# Reading a nanobody interface with Replication factor A protein 3

The target is Replication factor A protein 3 from Lichtheimiaceae, possibly a single domain of it: MPAVNTLTVHSLIPDQYGIDIVVKVVHPIVSVELDDNGKKVRVYEHLVGDATGCIILKSQQDLKGVIRIKKGYTQIIDGYLRLVVTNENMESISDNNVNVLLQNNLSTIKFVRKI

The starting binder is a 126-residue nanobody: QVQLVESGGGLVQPGGSLRLSCAASGSDFSLYNHGWYRQAPGKQRELVAHINYRGNTDYADSVKGRFTISRDNAKNTVYLQMNSLKPEDTAVYYCNERLYDYIGGGGLYGEYSESWGQGTQVTVSS

Structure prediction before any mutation:
């Protein structure tokens, strides 16, 4: 009996919640330190993906390898789609081969306000 | 264009319940993502609950287990059931909707539209 419900990167849409997905970290994109409400927090963005496509992941950890995201969500940030996860909702996977389709990057679509 | 009208706010004692409604006047209600936001005096507007067009929901940590977002596509209405209300839930509550549209072949560019209601006051006080 297959346990996988076919959630894949290319199926992600804006404002999606409860995302359980396995992705490979391709490379870091940026890190920045934010001073938000009296606390300094380092935010990372990494390109991540699977065999169906790739997306920019926003998190608070410097990531490598293959990870499972539980309870991730998507958000449009500065016009572009991001996958977002908190630290407690990630775990590293050491025994899973994941190929990434770099051509299908969901985070390259710019959303602008219609008015 | 689209108008959103919130109702159901009021004064309630701690531990009480309220049900907010948000009636949308536009077409294509079932294609929109909806949210409830709130703003207390002197604070920034914050997300309370969200439901996307596929029915996925999410909640702020401070309301999880107490609030439930739902919608009725036949009535073009979004609801927020608020149980076990606390004084810190006091705020003006706003309904929001967003529609994302992909432009051009292959989805190379997108547009979104967003509408806000005028708000309904919720006050939790003994």
């Amino acid at each position: 009996m297959p346990a996988v419900n076919t959630l894949t990167v290319h199926s992600l849409i804006p404002d999606q919640y409860g995302i359980d997905i396995v992705v490979k970290v391709v490379h870091p994109i940026v890190s920045v330190e934010l001073d938000d409400n009296g606390k300094k927090v380092r935010v990372y963005e990494h390109l991540v993906g699977d065999a169906t496509g790739c997306i920019i992941l926003k998190s608070q950890q410097d990531l490598k390898g293959v990870i499972r995201i539980k309870k991730g969500y998507t958000q449009i940030i500065d016009g572009y789609l991001r996958l977002v996860v908190t630290n407690e909702n990630m775990e590293s996977i050491s025994d899973n081969n994941v190929n990434v389709l770099l051509q299908n990057n969901l985070s390259t679509i710019k959303f602008v306000r219609k008015i | 264009q689209v108008q959103l009208v919130e109702s159901g706010g009021g004064l309630v004692q701690p531990g009480g319940s309220l049900r907010l409604s948000c009636a949308a006047s536009g077409s294509d209600f079932s294609l929109y993502n909806h949210g409830w936001y709130r703003q207390a005096p002197g604070k920034q507007r914050e997300l309370v609950a969200h439901i996307n067009y596929r029915g996925n929901t999410d909640y702020a940590d401070s309301v999880k287990g107490r609030f439930t977002i739902s919608r009725d596509n036949a009535k073009n209405t979004v609801y927020l059931q608020m149980n076990s209300l606390k004084p810190e839930d006091t705020a003006v509550y706003y309904c929001n909707e967003r529609l994302y549209d992909y432009i051009g072949g292959g989805g190379l560019y997108g547009e979104y539209s967003e509408s806000w209601g005028q708000g309904t006051q919720v006050t939790v006080s003994s």

The site includes the target's loop from L12 to Y17, its C-terminal stretch from I109 to K114, and nearby H10, Y73 and I76. Numbering runs sequentially along each chain rather than following an antibody scheme. All structures and outcomes here are model predictions, and experiments might show otherwise.

Each round edits the best design so far and is compared with it.

## 1. Y100→D and L108→K

In the binder's CDR3, Y100 lies against target P14, D15, I76 and F111 and hydrogen-bonds to D15. Binder L108 only grazes target I109.

The pair comes out far behind in the prediction and is dropped. No reliable pose emerges. Aspartate would replace a broad ring with a negative charge beside target D15, a plausible penalty, though the edits cannot be separated.

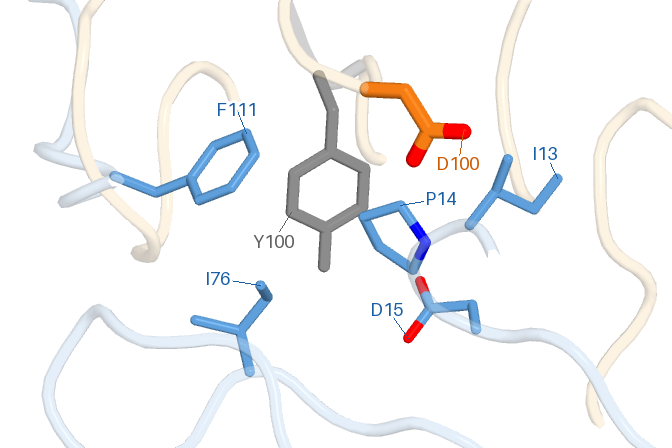
Y100→D laid onto the earlier pose near target P14, D15, I76 and F111, with the old side chain gray, the new one orange and target residues blue. Here and below, any dashes link polar atoms that lie close in one sampled model; the description keeps to bonds found in a majority of the models.

## 2. R54→D

Binder R54, in CDR2, rests on target I13.

The variant is predicted to bind worse, so arginine stays. Its placement is uncertain, but short, charged aspartate probably covers isoleucine less well than arginine's long stem.

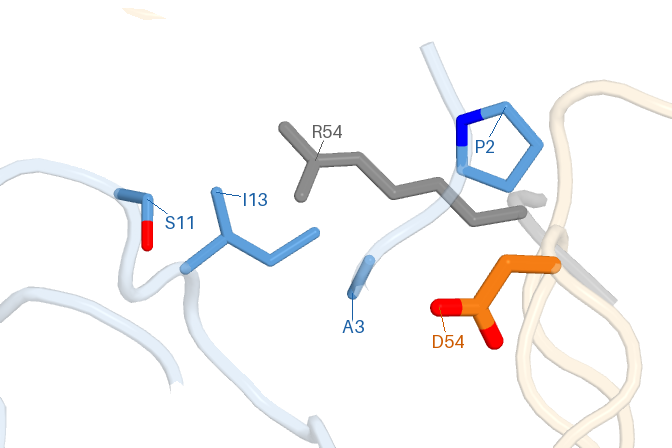
R54→D near target S11 and I13.

## 3. E114→M

Binder E114, in CDR3, forms a salt bridge and a backbone hydrogen bond with target R113.

Methionine makes a much poorer predicted binder, with no dependable pose, and is rejected. Losing a negative charge beside the target's basic tail may be the cause.

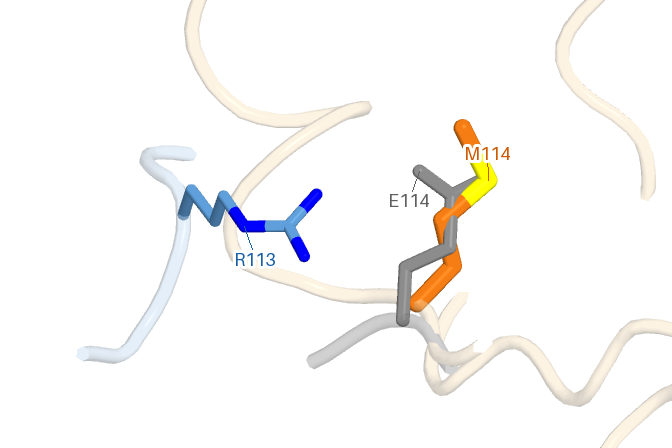
E114→M laid onto the earlier pose beside target R113.

## 4. R98→K, Y102→M and L108→D

In CDR3, binder R98 forms a salt bridge with target D15, Y102 sits against target I109 and F111, and L108 brushes I109.

This combination is predicted to bind worse and is set aside. Lysine keeps the charge and methionine remains hydrophobic, but both change shape. With three edits and an unsettled pose, the cause stays open.

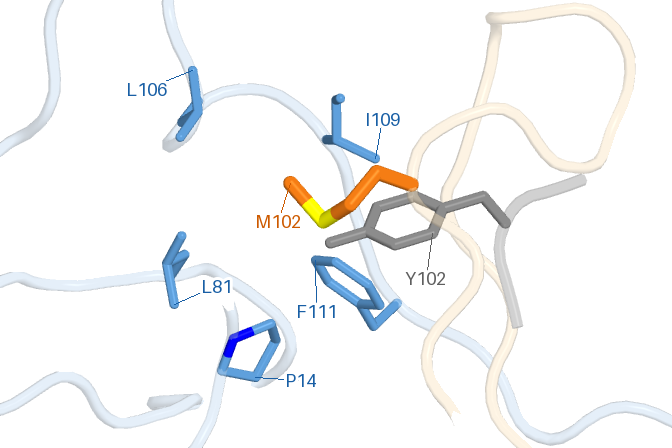
Y102→M among target P14, L106, I109 and F111.

## 5. Y102→G

Here only binder Y102, the ring against target I109 and F111, changes.

The design falls far behind in the prediction, and tyrosine is retained. The complex cannot be placed confidently. Glycine likely leaves these hydrophobic residues uncovered and loosens CDR3.

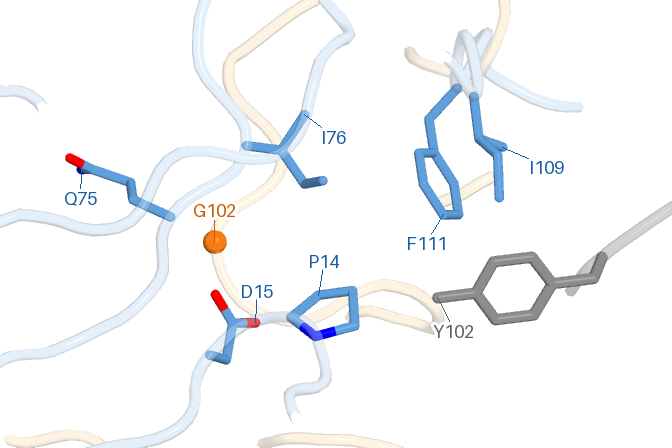
Y102→G laid onto the earlier pose near target P14, I109 and F111.

## 6. N56→D, R98→D and Y100→N

Binder N56, in CDR2, lightly touches target Q16 and Y17. Binder R98 and Y100 both engage target D15, with Y100 also covering P14, I76 and F111.

The result, a much poorer predicted binder without a trustworthy pose, is discarded. Charge reversal beside D15 and loss of the ring are both plausible causes.

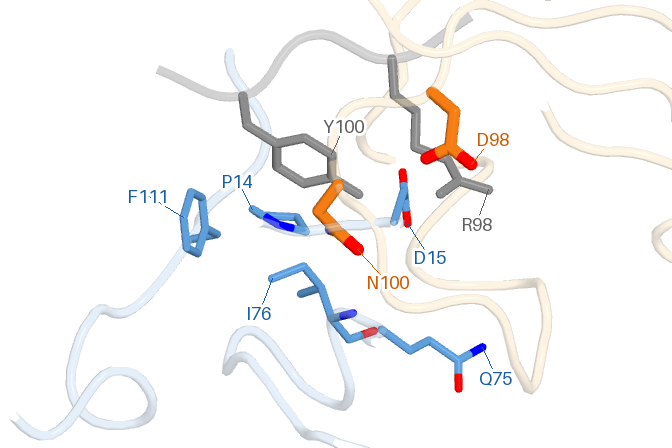
Y100→N and R98→D laid onto the earlier pose near target P14, D15, I76 and F111.

## 7. D58→F

Binder D58, in CDR2, lies against the ring of target Y17.

Phenylalanine comes out ahead in the prediction, giving a new best design so far. F58 still contacts Y17, and binder R54 gains a hydrogen bond to the backbone of target S11. An aromatic ring probably suits the tyrosine better than a carboxylate, which is costly to shield from water.

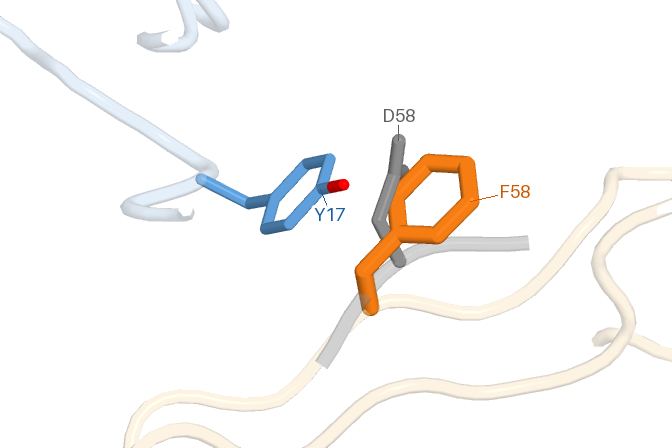
D58→F beside target Y17.

## 8. R54→Y, D101→S and S113→E

Binder R54 touches target I13 and bonds to the S11 backbone. In CDR3, binder D101 skims target F111, and binder S113 skims target K114.

The trio is predicted to bind better, and all three edits are carried forward. Y54 keeps the I13 contact without the S11 bond, S101 remains marginal, and E113 forms a salt bridge with target K114. Binder F58 now reaches target Y73 and binder H50 hydrogen-bonds to target Y17, while binder Y53 leaves I13 and Y100 loses its hydrogen bond to D15. The new charge pair may help, but no single edit can take the credit.

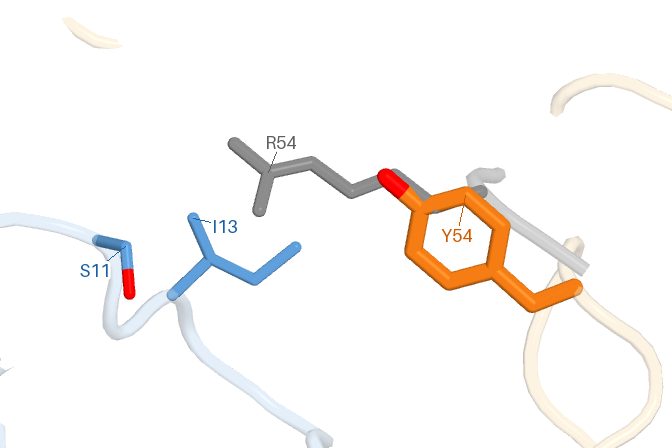
R54→Y near target S11 and I13.

## 9. G110→P

The backbone of binder G110, in CDR3, hydrogen-bonds to the backbones of target K110 and V112, much as neighboring β-strands do.

Proline is predicted to bind far worse and is not kept. No convincing pose results. Proline lacks an amide hydrogen and restricts the backbone, so it probably breaks this pairing.

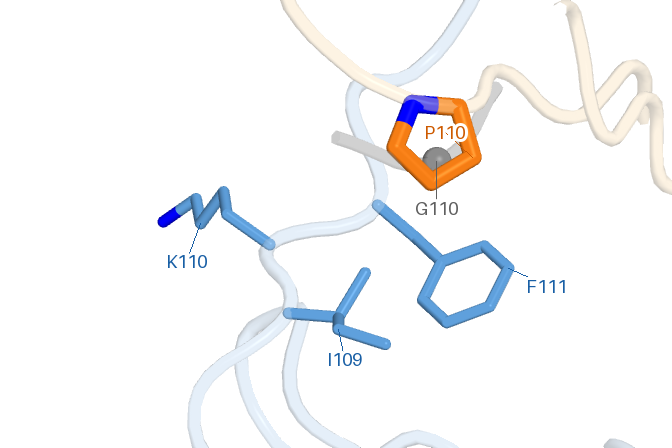
G110→P near target I109, K110 and F111.

## 10. N56→K

Binder N56 by now rests against target Y17.

Lysine makes a better predicted binder and joins the best design so far. K56 stays on Y17, while binder Y102 gains contact with target I13 and a hydrogen bond to the target's L12 backbone. Lysine's long stem and positive tip may suit the aromatic ring, though the gain could also be indirect.

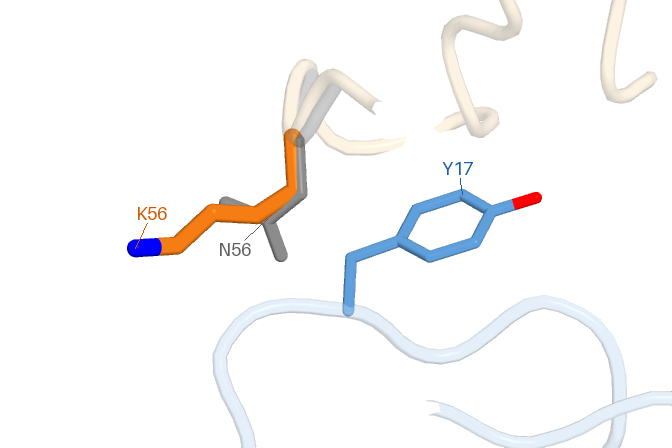
N56→K beside target Y17.

## 11. Y112→K

Binder Y112, in CDR3, lies across target F111, V112 and R113, and its backbone bonds to those of target V112 and K114.

The variant comes out far behind in the prediction and is dropped, its pose unresolved. Lysine could still make the backbone bonds, which suggests that the missing ring or the added charge near R113 is responsible.

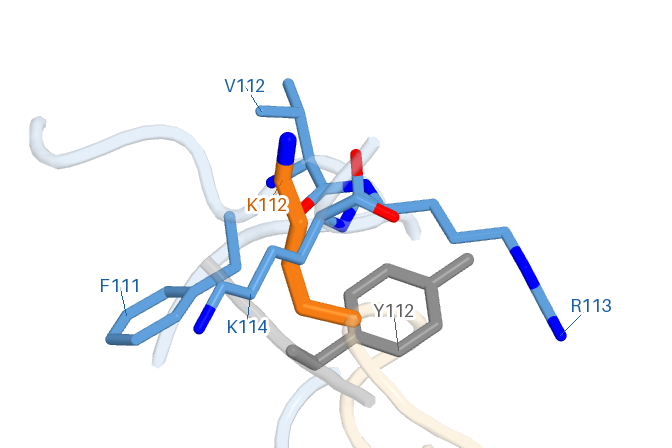
Y112→K laid onto the earlier pose along target F111 to K114.

## 12. F58→Y and R98→P

Binder F58 contacts target Y17 and Y73, and binder R98 pairs with target D15.

Together the edits are predicted to bind far worse, and neither is kept. There is no reliable pose. Proline removes the charge and constrains the base of CDR3, making it the likelier cause, but the added hydroxyl at 58 is not tested alone.

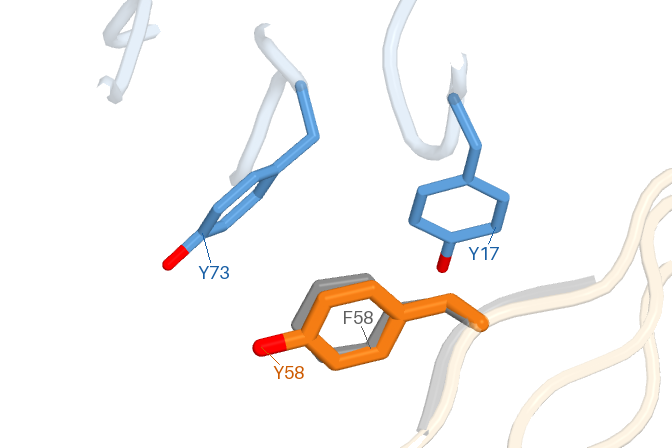
F58→Y laid onto the earlier pose near target Y17 and Y73.

## 13. Y112→N

Binder Y112, spanning target F111 to R113, is now exchanged for a small, neutral, polar residue.

This is a much poorer predicted binder, with no settled pose, so tyrosine remains. Since asparagine and lysine both fare badly, loss of the ring is a better shared explanation than charge.

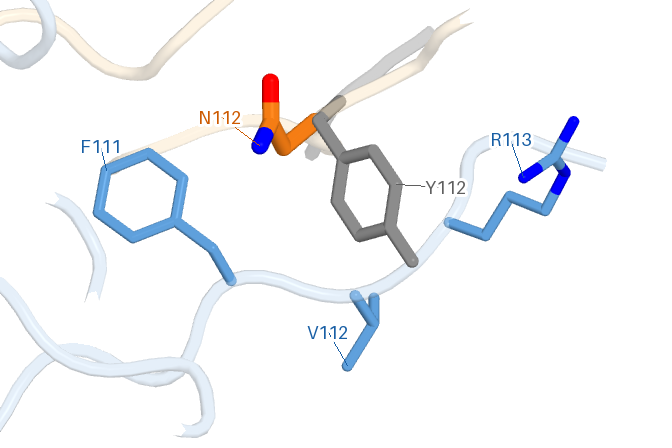
Y112→N laid onto the earlier pose beside target F111, V112 and R113.

## 14. R98→K and E114→W

Binder R98 holds its salt bridge to target D15. At this stage, binder E114 makes only a backbone hydrogen bond to target R113.

The pair lands far behind in the prediction and is rejected. K98 preserves the salt bridge, but W114 loses the R113 bond and merely brushes D15. Binder N33 loses its hydrogen bond to D15, and H50 loses its D15 contact and its bond to Y17. Bulky tryptophan may disturb this network, although lysine could contribute.

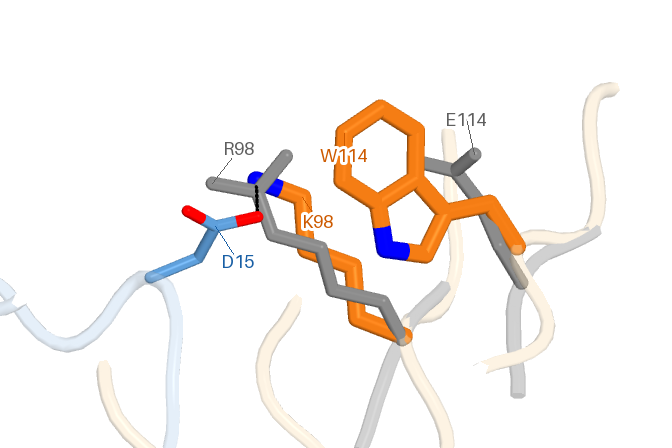
R98→K and E114→W near target D15, with the old binder laid onto the new pose.

## 15. Y109→P

Binder Y109, in CDR3, leans on target V112.

With proline the design is predicted to bind far worse, so the edit is discarded. P109 only grazes target K110 and V112, and binder Y102 loses its hold on target L12, I13 and P14. Proline probably reshapes the loop as well as removing a ring.

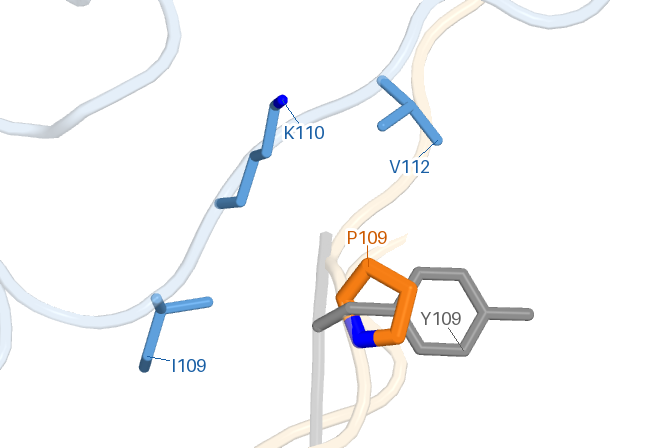
Y109→P near target I109, K110 and V112.

## 16. S101→L

Binder S101 makes only glancing contact with target F111.

Leucine yields a much poorer predicted binder, and serine stays. L101 reaches target K114, but binder Y102 loses target L12 and I13, and binder N52 loses its contact with target Y17. The larger side chain may shift its neighbors, gaining one contact at the cost of several.

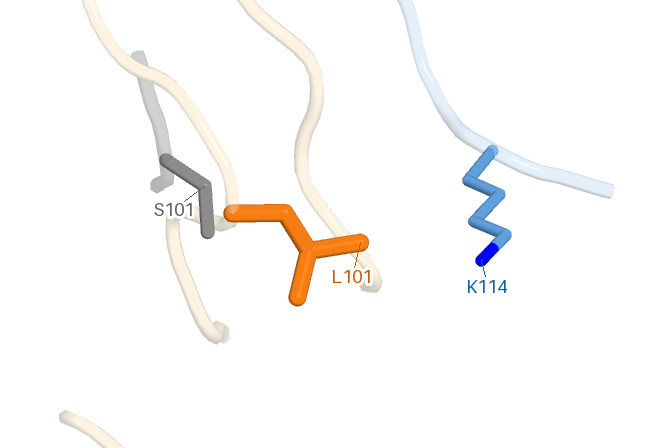
S101→L beside target K114.

## 17. Y100→K and Y102→T

Binder Y100 covers target P14, D15, I76 and F111. Binder Y102 touches target I13, P14, I109 and F111 and bonds to the L12 backbone.

The variant comes out far behind in the prediction, lacks a dependable pose and is dropped. Even a positive charge near D15 apparently cannot make up for losing both rings.

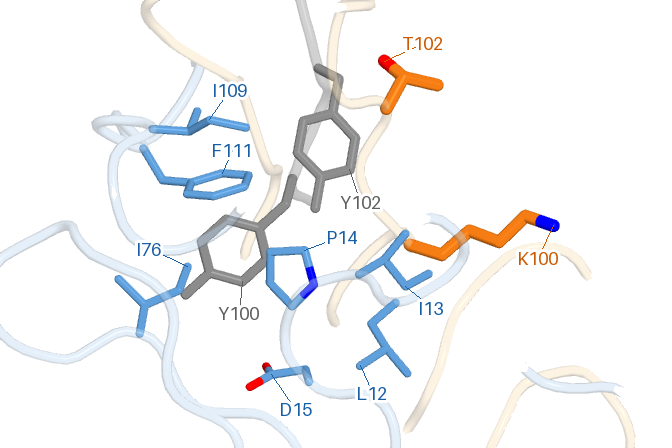
Y100→K and Y102→T near target I13, P14, D15, I76, I109 and F111.

## 18. L31→S and G107→H

Neither binder L31, in CDR1, nor G107, in CDR3, touches the target consistently.

The pair is predicted to bind better and is kept. S31 still makes no lasting contact, whereas H107 settles against target H10 and I109. Extending the interface is a plausible reason, but the two edits are not tested separately.

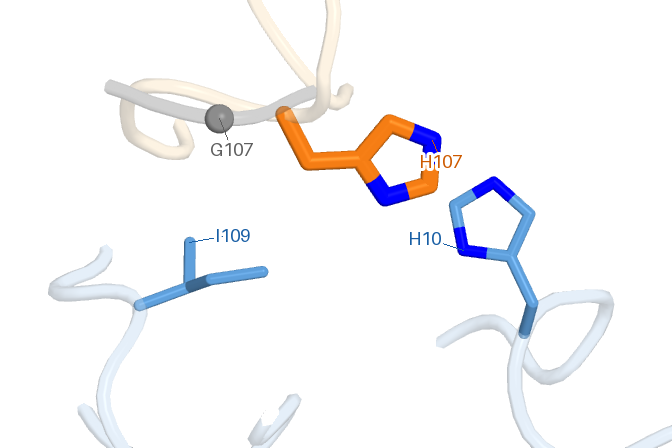
G107→H beside target H10 and I109.

## What this target wants from a binder

The best design overall comes from round 18 and carries L31→S, R54→Y, N56→K, D58→F, D101→S, G107→H and S113→E. It is predicted to bind far better than the start, with a confidently modelled interface.

Its sequence is: QVQLVESGGGLVQPGGSLRLSCAASGSDFSSYNHGWYRQAPGKQRELVAHINYYGKTFYADSVKGRFTISRDNAKNTVYLQMNSLKPEDTAVYYCNERLYSYIGGGHLYGEYEESWGQGTQVTVSS

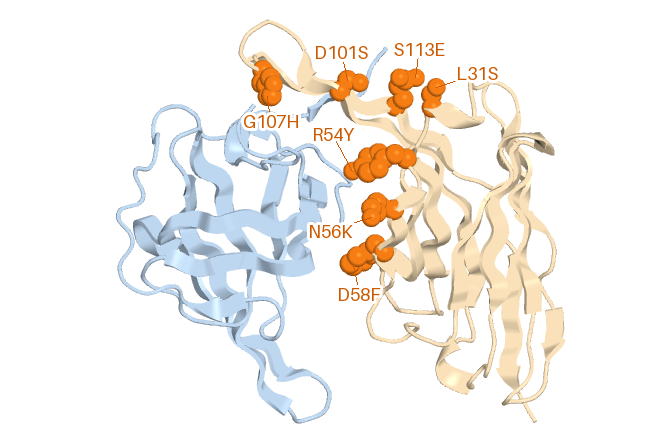
The final complex, with the target pale blue, the binder pale orange and side chains that differ from the start as orange spheres.

The predictions favor aromatic cover from CDR3: binder Y100 and Y102 over the hydrophobic patch around target P14, I76, I109 and F111, and binder Y109 and Y112 along the target's tail. The evidence is most direct at 102, 109 and 112, which were edited alone. They also favor glycine at binder 110, where the backbone pairs with that tail.

Around target D15, the favored designs keep positive binder R98 and hydrogen bonds from N33 and N52. Target Y17 is best served by binder F58 and K56, alongside H50. Acidic binder residues at 113 and 114 appear to suit the target's basic end, and H107 may add a useful edge contact, although E113 and H107 arrived with other edits.

The predictions disfavor stripping the CDR3 rings, proline at binder 109 or 110, aspartate at 54, leucine at 101 and methionine at 114. Every variant replacing R98 also fell behind, though always in combination with other edits.